User: The target is the molybdopterin synthase sulfur carrier subunit from an Acidobacteriota bacterium: MKVTMRYFARVAELTGCQDQQLELAPGTTAGQALAEVARRHPALGATGFSPLLAVNREHAAASRVLADGDEVAIFPPVSGG

The starting design is an antibody Fv: VH: QVQLVQSGAEVKKPGSSVKVSCKASGGSISKYIISWVRQAPGQGLEWMGWIYPKFGVTNYAQKFQGRVIITADESSNTAYMELNSLKSEDTAVYYCAKELTYVDYGSRPKYYTFFDIWGQGTMVTVSS VL: DIVLTQTPLSLPVSLGDQASISCRSSQSLLNSEGETNLHWYLQKPGQSPKLLIYKVSSRASGVPDRFSGSGSGTDFTLKISRVEAEDLGVYFCSQFYYNQPPTFGAGTKLELK

In silico complex, binder last:
């Protein structure tokens, strides 16, 4: 299946791009997609923060199963929390 | 250089559980994806699952889903694999292994992932 | 899951022989990004596996140039030009096709005749 990754703020700086198409196995979760992004962009794994996830513009748990054509956003947590 | 040192051999009865540890040195375990791979006597290698401690993400092979729990403790720099409801066919050497992603910089970057560092293995014997 | 089939499963040799090990994948390992994650490990007796070849043909650090890997798509080969005693053990091909469970071939035992 194919998904569109979206990277925001510090995450976009660490990946060097604002978006990316990924091909993923059926049944891949949002957290597993994050791991694939971190494999491709090691600077993301070295950060002092844990990124947040959204699927189709709604906040999602790492366990959220992805579907073909989904948009997966990765962004830093907002301080103050 | 990262090194992975595993806990010692265990003898278990059917129906019990085992928890194998994998302590990292030379680097923080939270930065790496750690896989568990087993090898029954005289057999090949079978991937069980991985953990990415930094992001709190796991992935389990379907064969082990519901029986395996992979965790990590950053304070002790240690990953763990727990296998429940043991059967005699679970007798194997259990390895932890660290992923490395190699980047080939050409006109477009290409990414290659493999297990670059392996623990020494932990023999788990399941017998009556 | 992607199945890797190694042949032969046992390869008896004399020291100094050439050796050739085949790994065939149930699907192409060339992904849409042009990446082929086919790797080889050597497991010497009583030891854990060690990376030998990555990215089809690239030797890991410290691996002598008598080892060579080749292939594409579904068919891959590991060759040893002159077998030495330190080369004895079990050779595994493995795949890391992105976002799928990694799998291994059943292994090829390189052993003395």
């Amino acid at each position: 299946m194919k998904v569109t990754m979206r990277y925001f703020a510090r995450v976009a700086e660490l990946t060097g791009c604002q978006d990316q198409q990924l091909e993923l196995a059926p049944g891949t979760t949002a957290g597993q997609a994050l791991a694939e992004v971190a494999r491709r962009h090691p600077a993301l794994g070295a950060t002092g923060f844990s990124p947040l996830l959204a699927v189709n513009r709604e906040h999602a748990a790492a366990s959220r199963v992805l579907a073909d054509g989904d948009e997966v956003a990765i962004f830093p947590p907002v301080s103050g929390g | 250089q990262v090194q992975l040192v595993q806990s010692g051999a265990e003898v278990k009865k059917p129906g019990s559980s085992v928890k194998v540890s994998c302590k990292a040195s030379g680097g923080s375990i939270s930065k790496y994806i750690i896989s568990w791979v087993r090898q029954a006597p005289g057999q090949g290698l079978e991937w069980m699952g991985w953990i990415y401690p930094k992001f709190g993400v796991t992935n389990y092979a379907q064969k082990f889903q519901g029986r395996v729990i992979i965790t990590a403790d950053e304070s002790s720099n240690t990953a763990y694999m727990e296998l429940n409801s043991l059967k005699s066919e679970d007798t194997a050497v259990y390895y932890c292994a660290k992923e490395l992603t190699y980047v080939d910089y050409g006109s477009r970057p290409k990414y290659y992932t493999f297990f670059d560092i392996w623990g020494q293995g932990t023999m788990v014997t399941v017998s009556s | 899951d992607i199945v890797l089939t190694q042949t032969p499963l046992s390869l008896p040799v004399s020291l100094g022989d050439q050796a050739s090990i085949s790994c065939r994948s149930s699907q192409s390992l060339l992904n849409s990004e042009g990446e082929t994650n086919l790797h080889w490990y050597l497991q010497k007796p009583g030891q854990s596996p060690k990376l030998l070849i990555y990215k089809v043909s690239s030797r890991a650090s410290g691996v002598p140039d008598r080892f060579s890997g080749s292939g594409s798509g579904t068919d891959f080969t590991l060759k040893i030009s002159r077998v030495e005693a330190e080369d004895l053990g079990v050779y595994f091909c493995s795949q890391f096709y992105y976002n799928q469970p990694p799998t291994f071939g059943a292994g090829t035992k390189l052993e003395l005749k």

How does it sit on the target?

Reply: The structures and binding effects here are model predictions, not experimental findings. H: and L: mark heavy and light chain residues, numbered sequentially along each chain; target residues have no prefix.

CDR-H2 covers a largely helical surface. H:W50 and H:Y52 meet around A35, H:F55 rests against L34, L44 and P51, and H:V57 and H:N59 engage Q32. Nearby, R39 lies against H:I33 and H:T101 and forms a salt bridge with H:E99 of CDR-H3. The light chain reaches R40 and the strand carrying E23 and L24.

User: H:V57 lies against G31 and Q32, and H:T113 in CDR-H3 grazes R39. Is the candidate with H:V57→I and H:T113→V worse at binding than the start?

Reply: Yes, it is predicted to be worse. It has no reliable pose, so neither swap can be singled out. The start remains the parent sequence, meaning the best design so far, on which each candidate is built.

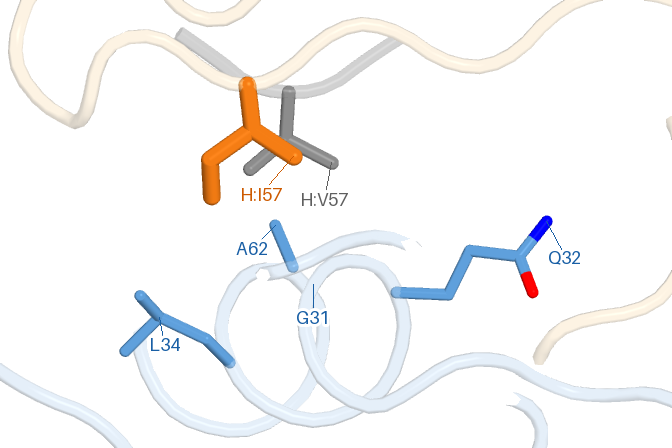
H:V57→I beside G31, Q32, L34 and A62, with the old side chain gray, the new one orange and target residues blue. In every panel, a dashed line is a polar contact in that particular model; only those that persist from model to model count as bonds in the text.

User: H:N59 hydrogen bonds to Q32, and H:Y111 leans on R40. Where does the candidate with H:N59→S and H:Y111→W land relative to the parent sequence?

Reply: Far below it in the predictions, with no dependable placement. Serine may be too short to reach Q32, or tryptophan too bulky beside R40.

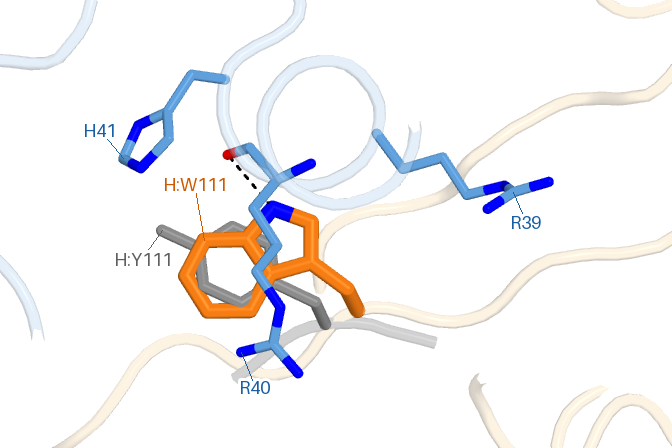
H:Y111→W beside R39, R40 and H41.

User: H:T58 in CDR-H2 only brushes Q32. How would H:T58→L change the interaction with the target?

Reply: It is expected to weaken it greatly. The new contacts are uncertain, and the old one explains little. Possibly the β-branched threonine supports the backbone that positions H:V57 and H:N59.

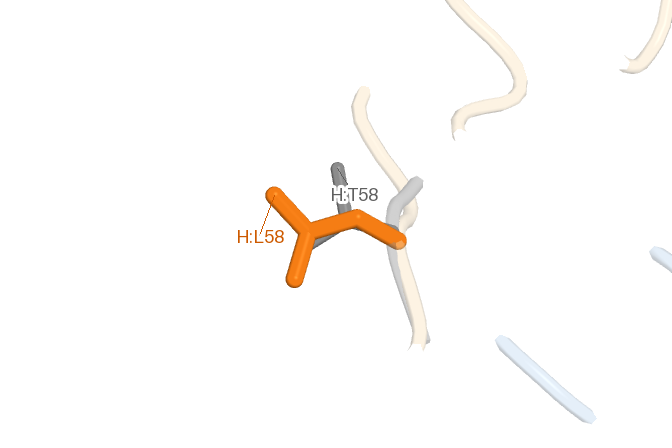
H:T58→L, with no target residue close enough to draw.

User: H:V57 touches G31 and Q32, while L:Y98 in CDR-L3 rests on E23. Is this a worse binder after H:V57→E and L:Y98→M?

Reply: Yes, its predicted binding is far worse, and its pose is unresolved. A charge pressed against the helix could be costly, as could losing the aromatic ring.

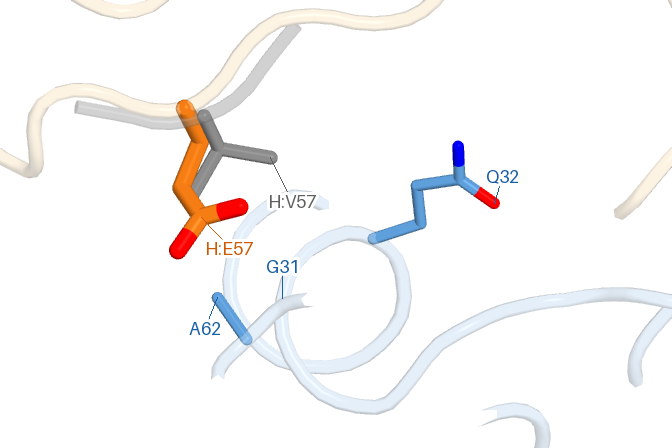
H:V57→E, laid onto the parent sequence's pose, beside G31, Q32 and A62.

User: H:E99 makes the salt bridge with R39. Is the H:E99→D candidate worse at binding than the parent sequence?

Reply: Yes, it is computed to be far worse, and no trustworthy pose emerges. Aspartate keeps the charge but is one methylene shorter, which suggests that reaching R39 takes glutamate's length.

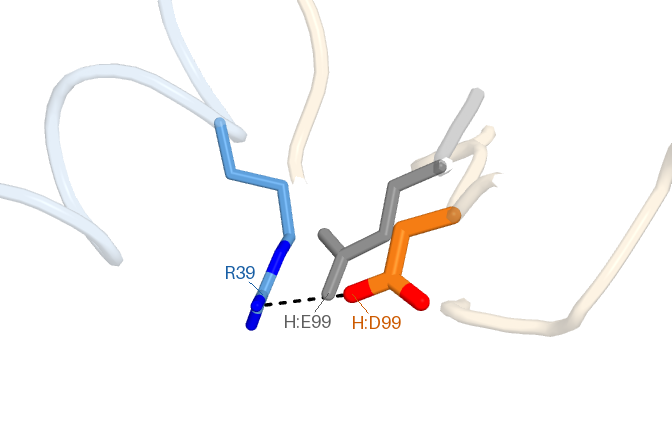
H:E99→D beside R39.

User: H:P109 in CDR-H3 has no stable target contact. L:N99 hydrogen bonds to the E23 backbone and touches L24 and E36. Where does the candidate with H:P109→G and L:N99→V land?

Reply: Far below the parent sequence in predicted binding, without a clear pose. Valine's side chain cannot hydrogen bond, and glycine may loosen CDR-H3; either could matter.

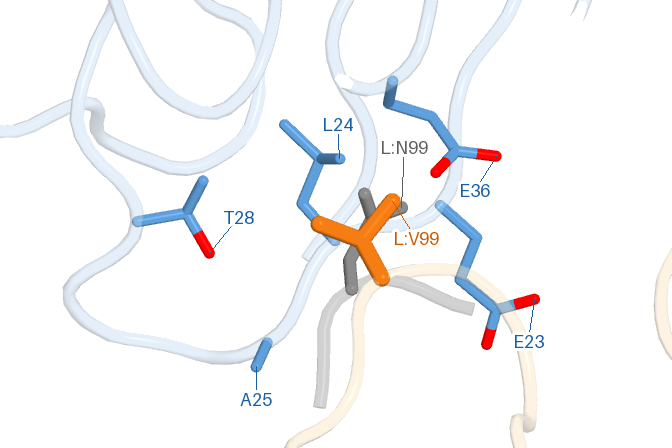
L:N99→V beside E23, L24, A25, T28 and E36.

User: L:Y98 and L:N99 both engage E23. How would L:Y98→N with L:N99→P change the interaction?

Reply: It would weaken sharply, according to the prediction, which leaves the pose uncertain. The pair removes a ring and a hydrogen bond donor at the strand, and proline may also distort CDR-L3.

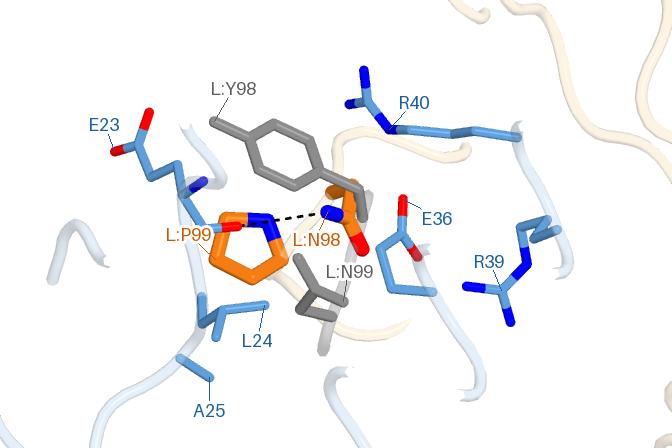
L:Y98→N and L:N99→P beside E23, L24, A25, E36, R39 and R40.

User: H:K54 in CDR-H2 lies against T47 and hydrogen bonds to that residue's backbone, while its own backbone bonds to S50. Is this a worse binder after H:K54→T?

Reply: Yes, it is predicted to bind worse. The new contacts cannot be read reliably, but threonine probably lacks the reach to bond with T47.

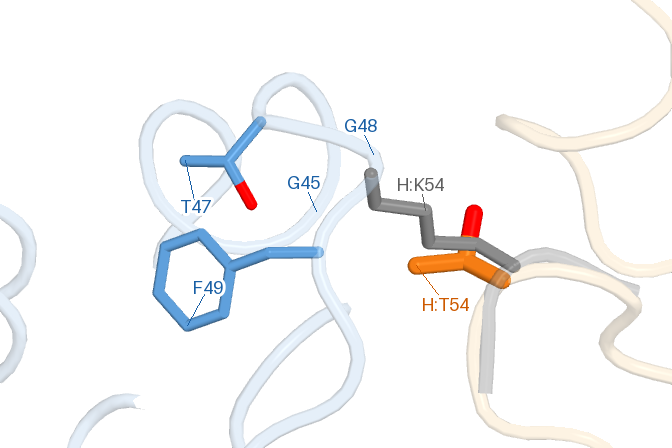
H:K54→T beside G45, T47, G48 and F49.

User: H:T101 in CDR-H3 sits against R39. Is the H:T101→E candidate worse at binding than the parent sequence?

Reply: Yes, far worse as modelled, with no settled pose. An acid near arginine sounds attractive, but H:E99 already pairs with R39. A second carboxylate may repel the first or crowd the site.

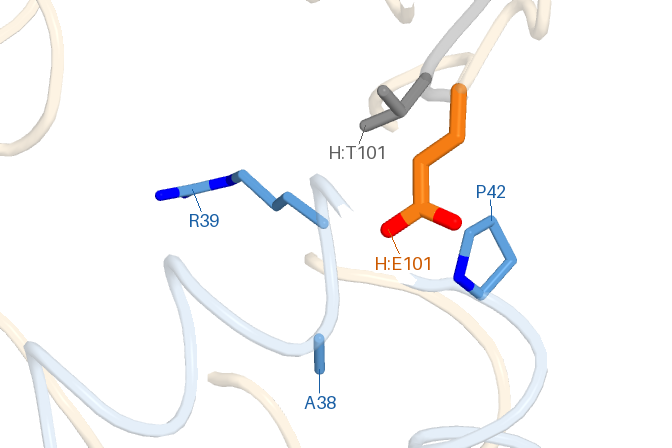
H:T101→E beside A38, R39 and P42.

User: L:N99 contacts E23, L24 and E36, and L:Q100 skims A25. Where does the candidate with L:N99→S and L:Q100→N land?

Reply: Above the parent sequence in the predictions, so both swaps carry forward. L:S99 hydrogen bonds to T28 and the A25 backbone, while L:N100 still only skims A25. H:Y111 also gains a hydrogen bond to the R40 backbone. A smaller polar residue may fit better at L:99, though the swaps' effects cannot be separated.

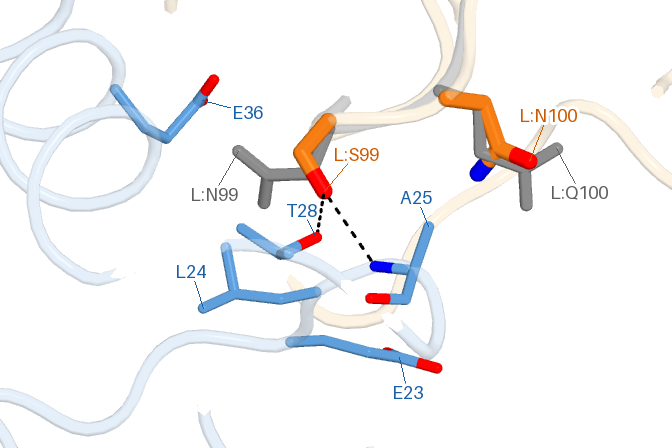
L:N99→S and L:Q100→N beside E23, L24, A25, T28 and E36.

User: H:V103 in CDR-H3 makes no consistent target contact. How would H:V103→I change the interaction?

Reply: It is predicted to strengthen it, and the swap joins the parent sequence. H:I103 reaches P42, although H:Y111 loses its new hydrogen bond. The extra carbon plausibly adds nonpolar contact at the edge of the interface.

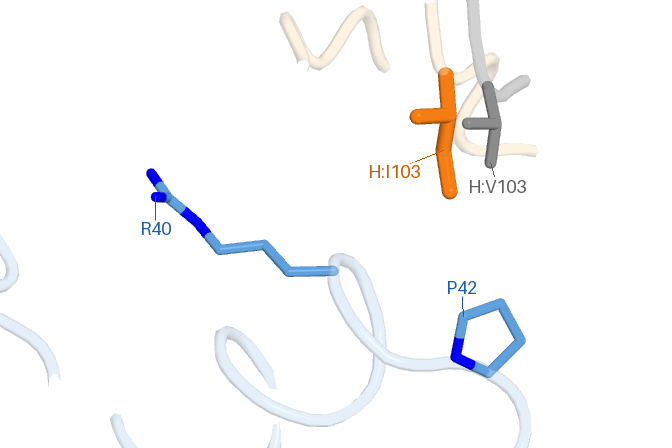
H:V103→I beside R40 and P42.

User: H:I33 in CDR-H1 touches R39, and H:F55 nestles against L34, L44 and P51. Is this a worse binder after H:I33→L and H:F55→Y?

Reply: Yes, it is expected to bind far worse, and it has no credible pose. Both swaps look conservative, but a hydroxyl may sit poorly in that nonpolar patch, or leucine's different branching may disturb R39.

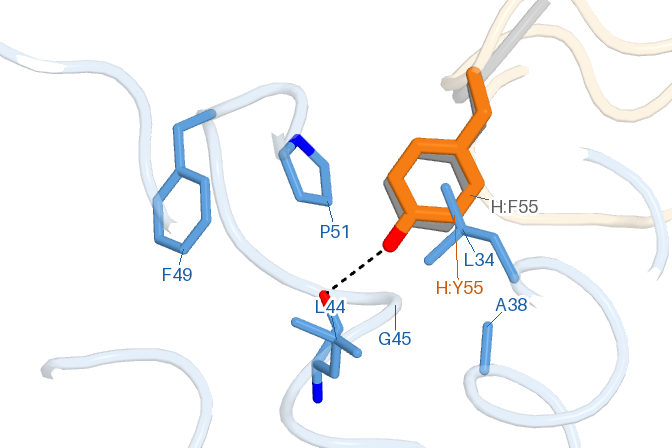
H:F55→Y beside L34, A38, L44, G45, F49 and P51.

User: H:Y102 in CDR-H3 has no lasting contact with the target. Is the H:Y102→E candidate worse at binding than the parent sequence?

Reply: No, it is predicted to be better, and the swap is kept. H:E102 makes no lasting contact either, so contacts do not explain the gain. Longer-range attraction to R39 and R40 is one possibility.

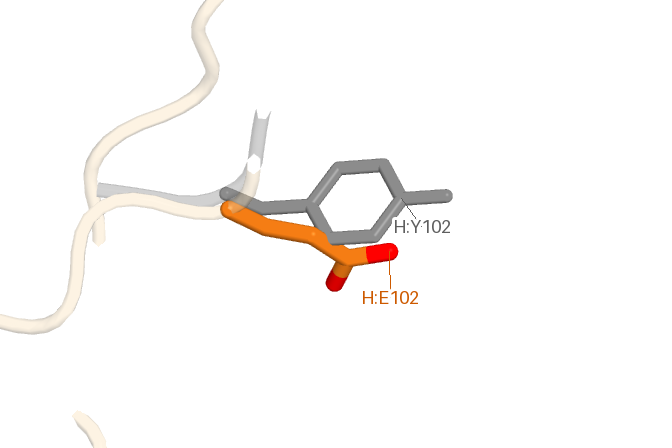
H:Y102→E, with no target residue close enough to draw.

User: L:E35 in CDR-L1 forms a salt bridge with R40, and L:P101 in CDR-L3 has no regular target contact. Where does the candidate with L:E35→D and L:P101→S land?

Reply: Above the parent sequence in computed binding, so both swaps stay. Neither new residue holds a target contact. Instead, L:E33 takes over the R40 salt bridge and L:Y98 extends onto L24 and A25, while L:S99 loses its bonds to A25 and T28. The light chain loops seem to resettle, and either swap could be responsible.

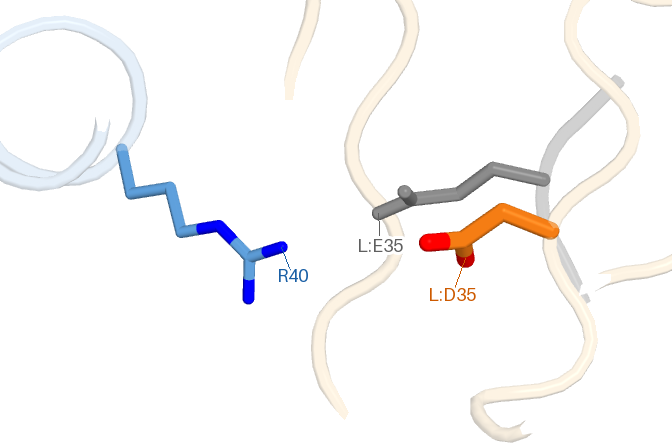
L:E35→D beside R40.

User: H:F55 now touches L34 and P51, and L:Y98 covers E23, L24 and A25. How would H:F55→S with L:Y98→R change the interaction?

Reply: It is predicted to weaken it severely. L:R98 forms a salt bridge with E23 and retains L24 and A25, and H:I33 gains contact with A35. However, H:S55 merely grazes L34, and L:S99 loses a hydrogen bond it makes to R39 in the parent sequence. Lost nonpolar packing may outweigh the new charge pair, though arginine could also contribute to the drop.

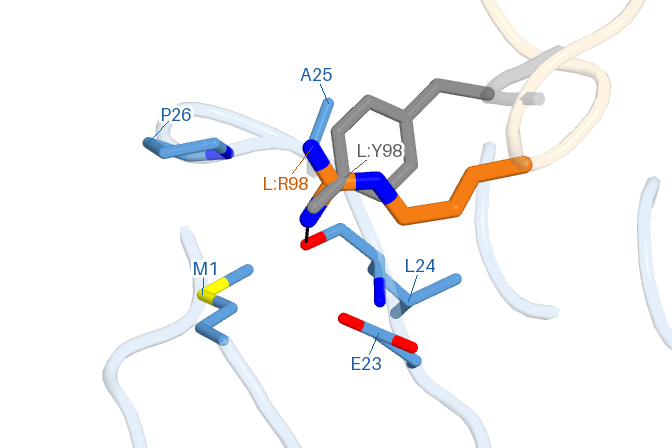
L:Y98→R beside M1, E23, L24, A25 and P26.

User: With L:Y98 lying along E23, L24 and A25, is this a worse binder after L:Y98→F alone?

Reply: No, predicted binding is about the same, and the parent sequence keeps tyrosine. Phenylalanine touches the same residues, suggesting that the hydroxyl adds little.

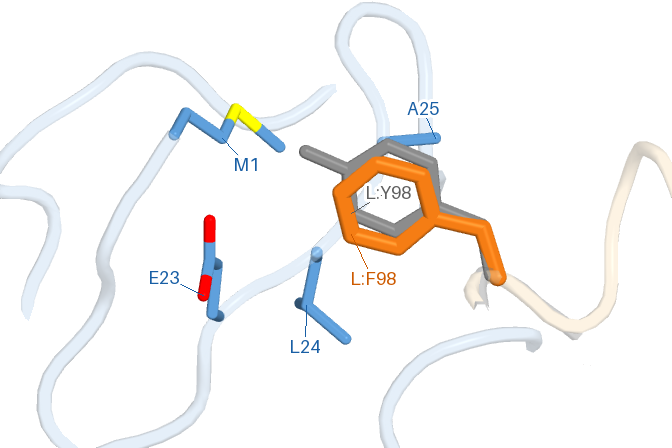
L:Y98→F beside M1, E23, L24 and A25.

User: H:F55 rests on L34 and P51, while H:I103 now only brushes R40 and P42. Is the candidate with H:F55→G and H:I103→K worse at binding than the parent sequence?

Reply: Yes, far worse in the model. H:G55 has no stable contact, and H:K103 just grazes R40. L:N31 and L:Y97 pick up E23, but H:W50 loses Q32, H:Y52 loses A35, and H:K54 loses its bond to T47. The phenyl ring may help seat all of CDR-H2, and lysine near R40 may add repulsion.

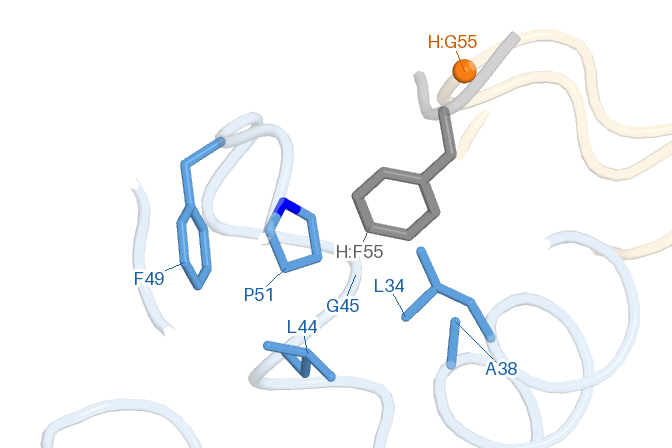
H:F55→G beside L34, A38, L44, G45, F49 and P51.

User: Which design comes out best overall?

Reply: The one carrying H:Y102→E, H:V103→I, L:E35→D, L:N99→S, L:Q100→N and L:P101→S. It is predicted to bind far better than the start, with a confidently modelled interface.

Its sequence is: VH: QVQLVQSGAEVKKPGSSVKVSCKASGGSISKYIISWVRQAPGQGLEWMGWIYPKFGVTNYAQKFQGRVIITADESSNTAYMELNSLKSEDTAVYYCAKELTEIDYGSRPKYYTFFDIWGQGTMVTVSS VL: DIVLTQTPLSLPVSLGDQASISCRSSQSLLNSEGDTNLHWYLQKPGQSPKLLIYKVSSRASGVPDRFSGSGSGTDFTLKISRVEAEDLGVYFCSQFYYSNSPTFGAGTKLELK

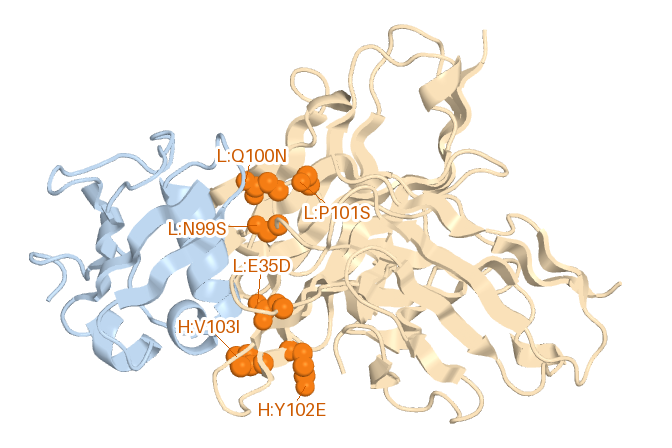
The final complex, with the target pale blue, the binder pale orange and side chains that differ from the start as orange spheres.

User: What does this target want from a binder?

Reply: The predictions favor an aromatic CDR-H2 face, with H:W50 and H:Y52 around A35 and phenylalanine at H:55 against L34 and P51. Beside it, they favor compact H:V57, hydrogen bonds to Q32 from H:N59 and the H:T58 backbone, and a long donor at H:54 for T47.

R39 is best served by glutamate at H:99, flanked by H:I33 and H:T101, with the small polar L:S99 adding a hydrogen bond. R40 takes H:Y111 and a CDR-L1 acid, finally L:E33. The stretch from E23 to A25 accepts tyrosine or phenylalanine at L:98.

The predictions disfavor shortening H:E99 or H:K54, leucine at H:58 and glutamate at H:101. Replacing H:F55 or H:V57 also looks risky, though that evidence comes from paired swaps. The predicted gains come from keeping this core and adjusting the edge of CDR-H3 and the light chain loops.